# A nanobody interface on a GYD domain protein

The nanobody covers a surface of its target, a GYD domain superfamily protein, formed by exposed strands, the N terminus, a nearby loop and flanking helices. Structures and outcomes alike are computed, so every statement about binding is a prediction rather than a measurement.

Target sequence: MALYVMLTALTSEGRRTLKERPERIKEVNQEVEKMGVKILQQYAVLGPYDFVNILDAPNNEVISKVAVELGSRGTIQTTTLPALPIDDFIQAVKK

Starting nanobody, numbered sequentially along the chain: QVQLQESGGGLVQPGGSLRLSCAASGSISDLNYMGWYRQTPGNQRELVATISSGGVTNYADSLKGRFTISRENAENTVYLQMNSLKPEDTAIYYCKYEEYRYGKPSKVYWGQGTQVTVSS

Each mutant is built on and compared with the incumbent, the best design so far.

## CDR1 and CDR2 along the target strand

I'd call Tyr33Lys/Gly54Arg a heavy loser for predicted binding. The binder's Tyr33 rests on target Lys38 and Leu40 and hydrogen bonds to Asp56, while Gly54 pairs with the Leu40 backbone. The mutant cannot be placed reliably. Added positive charge near Lys38 may be unfavorable, but neither substitution is isolated.

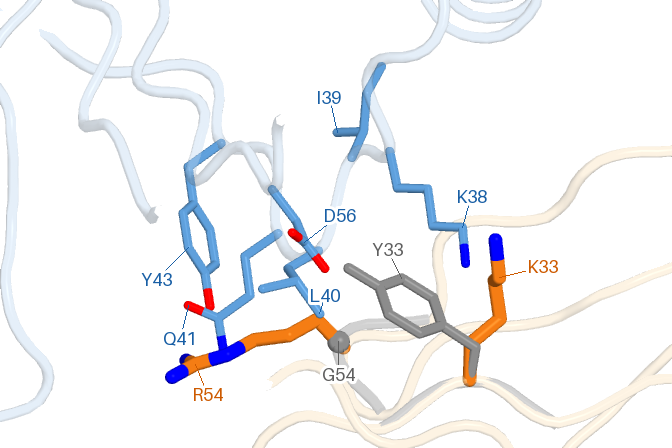
Tyr33Lys/Gly54Arg laid onto the earlier pose near target Lys38, Leu40 and Asp56, with old side chains gray, new ones orange and target residues blue. Throughout, dashed lines are the polar contacts of just the one model drawn; the description keeps to bonds found in a majority of the models.

The Gly54Asp change seems to hurt predicted binding severely. The backbone pairing with target Leu40 gives way to an uncertain pose. A carboxylate is costly to shield from water and may fit poorly beside that leucine.

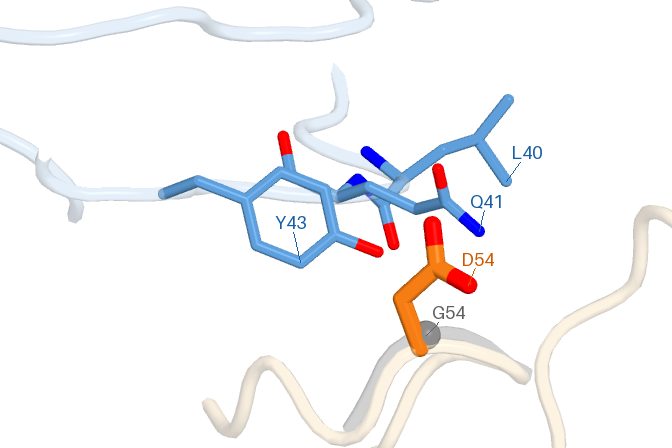
Gly54Asp laid onto the earlier pose near target Leu40, Gln41 and Tyr43.

Predicted affinity for Val56Gly/Ser106Asp is compromised. The binder's Val56 lies against target Ile39 and Gln41, whereas Ser106 in CDR3 only grazes Met1. No dependable pose emerges. Lost valine packing is a plausible cause, although the new charge could contribute.

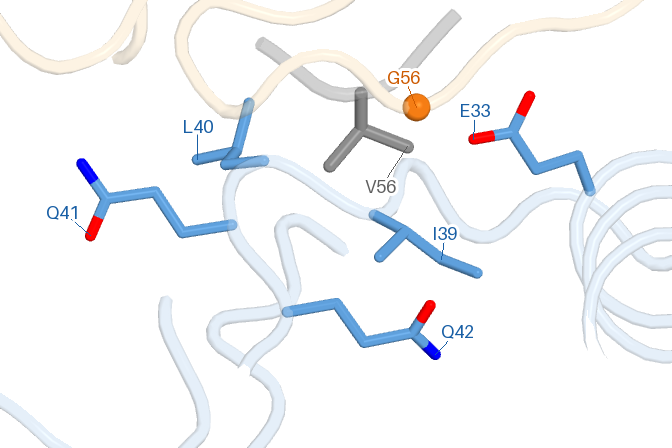
Val56Gly near target Ile39, Leu40 and Gln41.

## The N-terminal patch and the Leu40 region

I'd call Tyr33Leu/Tyr100Gly a major loser in the predictions. Leucine cannot make Tyr33's hydrogen bond to target Asp56, and glycine removes the CDR3 ring that covers target Met1, Ala2, Leu3 and Pro85. The pose is unresolved, and either loss could be responsible.

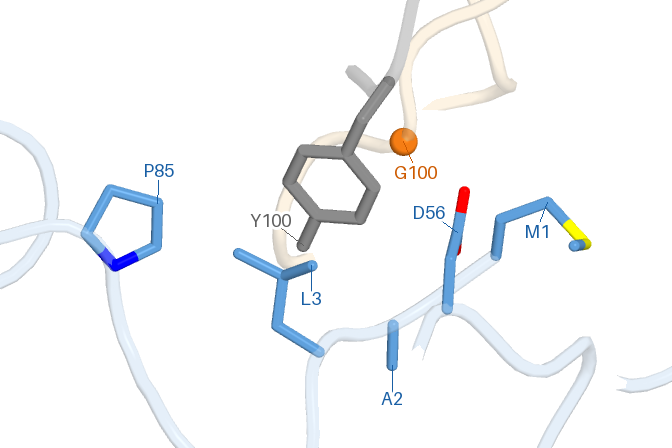
Tyr100Gly near target Met1, Ala2, Leu3 and Pro85.

The Ser53Gly/Gly54Arg change appears to weaken modelled binding greatly. The binder's Ser53 only brushes target Leu40, beside the backbone bond made by Gly54, and the mutant finds no convincing placement. Arginine is common to both mutants that carry a charge of this sign at 54, which casts suspicion on it without isolating it.

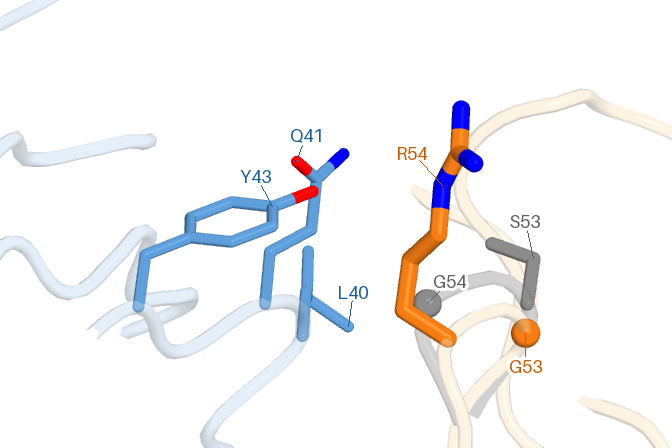
Ser53Gly/Gly54Arg near target Leu40, Gln41 and Tyr43.

For Tyr100Leu, predicted affinity is reduced. Leucine keeps a nonpolar side chain where tyrosine covers the target's N terminus and Pro85, yet the pose becomes uncertain. The patch may need a broad, flat ring as well as hydrophobicity.

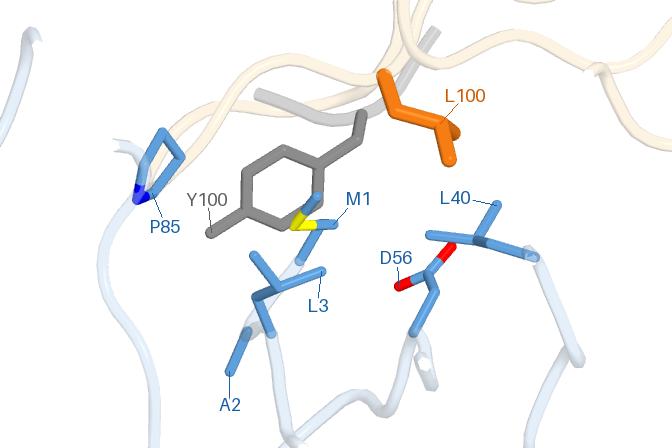
Tyr100Leu near target Met1, Ala2, Leu3 and Pro85.

I'd call Tyr100Phe a winner for predicted binding, and it becomes the incumbent. The ring stays on target Met1, Ala2 and Leu3 and trades Pro85 for Asp56. The binder's Tyr102 takes up Pro85, and Tyr33 adds packing against Asp56. Removing the hydroxyl may let the ring settle without burying a polar group.

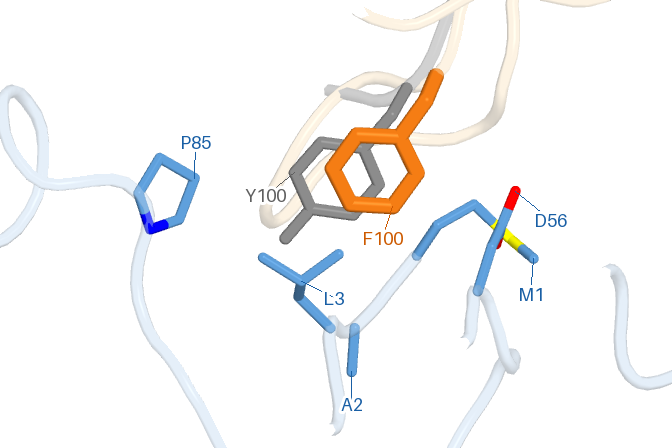
Tyr100Phe near target Met1, Ala2, Leu3, Asp56 and Pro85.

The Gly54Phe/Gly103Glu change seems to help predicted binding, and both substitutions are carried forward. Phe54 exchanges glycine's backbone bond for packing against target Leu40 and Gln41, and the binder's Leu31 now meets Leu40 too. Glu103 keeps the backbone bond that glycine makes to target Met1. Fuller coverage of Leu40 is a plausible explanation, though this pair cannot apportion the credit.

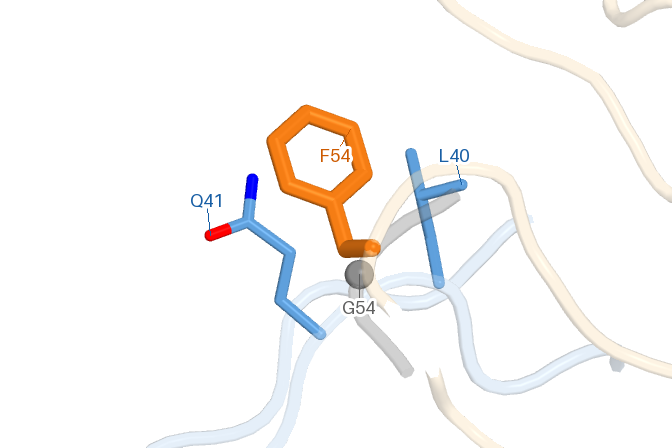
Gly54Phe near target Leu40 and Gln41.

## The center and rim of the interface

Predicted affinity for Leu31Val/Ser106Val is severely compromised. Val31 in CDR1 still meets target Leu40, Val106 grazes Met1 as serine does, and the binder's Val56 gains contact with Leu40. However, Arg101 in CDR3 loses a backbone hydrogen bond to target Met1. The loop may shift, but the contacts hardly account for so large a drop.

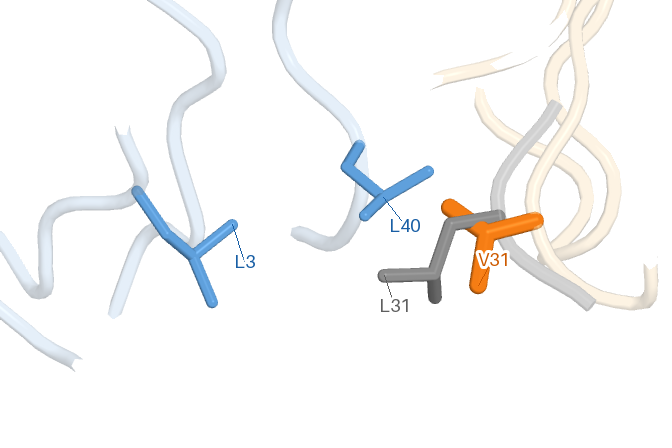
Leu31Val near target Leu3 and Leu40.

I'd call Thr57Ala neutral for predicted binding, and the incumbent stands. This CDR2 threonine only skims target Lys26, and alanine makes no persistent contact. That peripheral touch apparently contributes little.

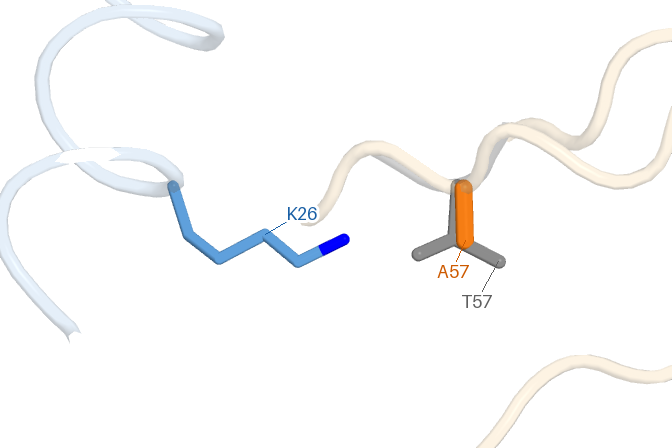
Thr57Ala near target Lys26.

The Phe100Ser change appears to damage modelled binding badly. Serine hydrogen bonds to target Asp56 but gives up the packing on Met1, Ala2 and Leu3. The binder also loses Arg101's backbone bond to Met1 and Tyr102's contact with Pro85. The ring therefore seems to support its CDR3 neighbors, a role the new polar bond cannot fill.

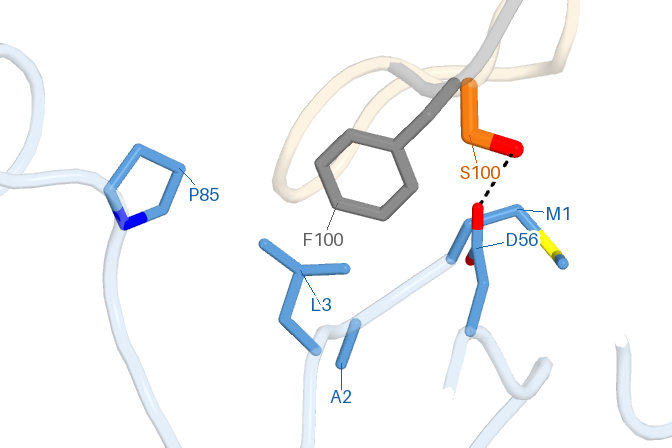
Phe100Ser near target Met1, Ala2, Leu3, Asp56 and Pro85.

For Phe54Leu/Tyr102Trp, expected affinity falls sharply. Leucine replaces the ring on target Leu40 and Gln41, while tryptophan enlarges the one on Leu84, Pro85 and Asp88. The mutant has no trustworthy pose, so poorer coverage at one site cannot be distinguished from crowding at the other.

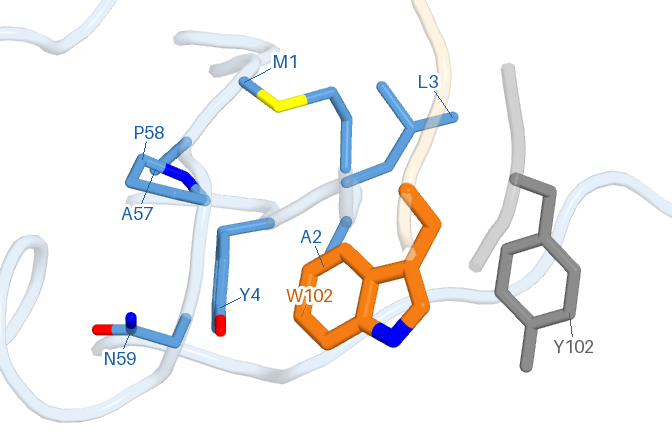
Tyr102Trp laid onto the earlier pose near target Met1, Ala2, Leu3 and Pro58.

## CDR2 between helix and strand, and CDR3 at the N terminus

I'd call Tyr59Phe neutral in the predictions, and it is not retained. The binder's tyrosine makes only glancing contact with Gln30 on a target helix, while the mutant forms a backbone hydrogen bond to it. The hydroxyl seems dispensable, and the added bond brings no evident benefit.

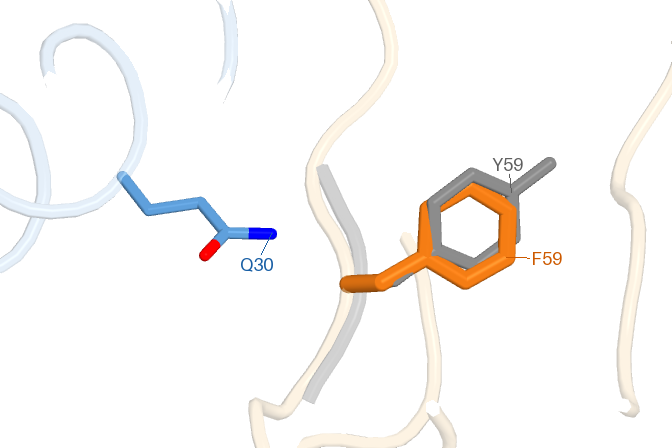
Tyr59Phe near target Gln30.

The Phe54Met change seems to hurt predicted binding greatly. Methionine touches the same target residues, Leu40 and Gln41, so the contacts alone do not explain the loss. A rigid ring may cover them better than a flexible chain. With nothing else changed, this mutant shows that Phe54 matters to the incumbent's prediction.

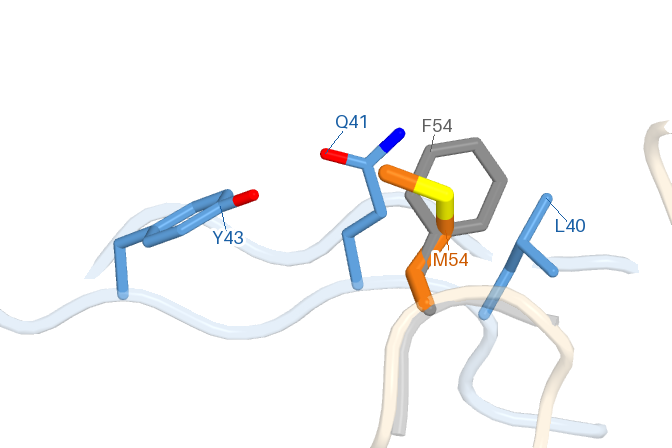
Phe54Met near target Leu40, Gln41 and Tyr43.

Predicted affinity for Leu31Ser/Tyr59Arg is compromised. Ser31 still touches target Leu40, with less nonpolar surface, and Arg59 makes a backbone hydrogen bond to Gln30. The binder's framework Asp61 loses its salt bridge to target Lys34. Weaker packing or the lost charge pair could each contribute.

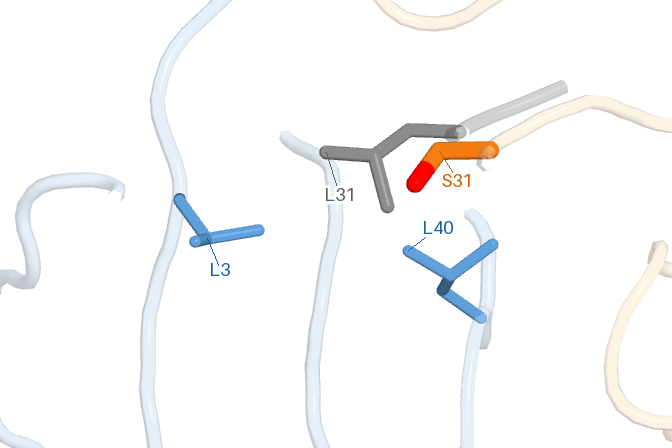
Leu31Ser near target Leu3 and Leu40.

I'd call Ser52Leu a heavy loser for modelled binding. The binder's serine sits against target Leu40 and hydrogen bonds to its backbone, whereas the mutant has no settled placement. Leucine cannot supply that side-chain bond and is probably too bulky so close to the strand.

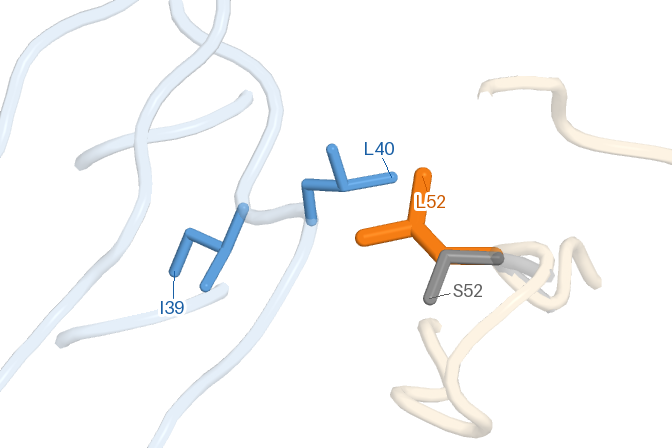
Ser52Leu laid onto the earlier pose near target Ile39 and Leu40.

The Tyr59Trp/Phe100Arg change appears to weaken predicted binding drastically. It enlarges the residue beside target Gln30 and puts a charge where Phe100 covers Met1, Ala2, Leu3 and Asp56. The pose becomes unreliable. Losing the ring is the likelier cause, given the other substitutions at 100, but tryptophan is not tested alone.

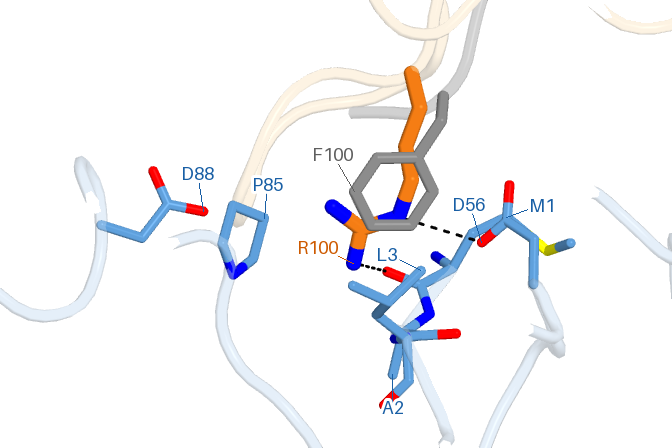
Phe100Arg near target Met1, Ala2, Leu3 and Asp56.

## The resulting complex

The best design is Gly54Phe/Tyr100Phe/Gly103Glu. Its predicted binding is far better than that of the starting nanobody, and its modelled interface is moderately confident.

Final sequence: QVQLQESGGGLVQPGGSLRLSCAASGSISDLNYMGWYRQTPGNQRELVATISSFGVTNYADSLKGRFTISRENAENTVYLQMNSLKPEDTAIYYCKYEEFRYEKPSKVYWGQGTQVTVSS

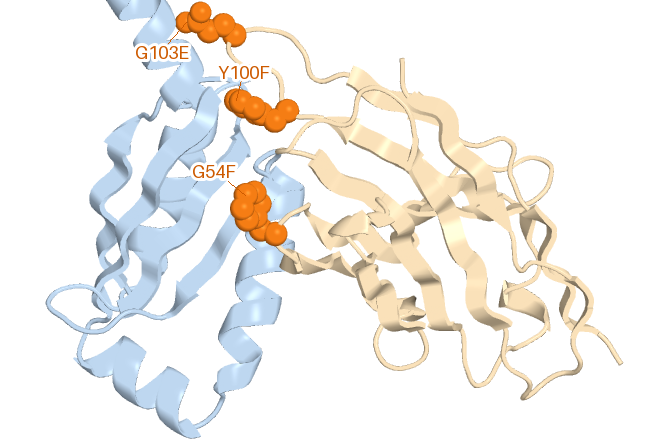
The final complex, with the target pale blue, the binder pale orange and the side chains that differ from the start as orange spheres.

## What the target surface favors

The predictions favor aromatic coverage of the target's N terminus and its Leu40 region. On the N-terminal patch, binder position 100 does best with phenylalanine, followed by tyrosine. Over Leu40 and Gln41, position 54 also does best with phenylalanine. Glycine is workable there, but every mutant with a charged or aliphatic residue at 54 fares much worse.

Around Leu40, the favored design keeps a small hydrogen-bonding serine at 52, nonpolar Leu31 and Val56, and Tyr33 reaching target Asp56. Of these, only position 52 is tested alone. Tyr102 covers target Leu84, Pro85 and Asp88, and the CDR3 backbone bonds to Met1. The binder's Glu98 and Asp61 pair with target Lys38 and Lys34, and Asn58 hydrogen bonds to Glu33, although none of these three binder residues is varied.

At the rim, alanine at 57 and phenylalanine at 59 are tolerated without gain. The predictions disfavor extra bulk at 52, non-aromatic residues at 100, and replacing Phe54 with a side chain that is merely hydrophobic.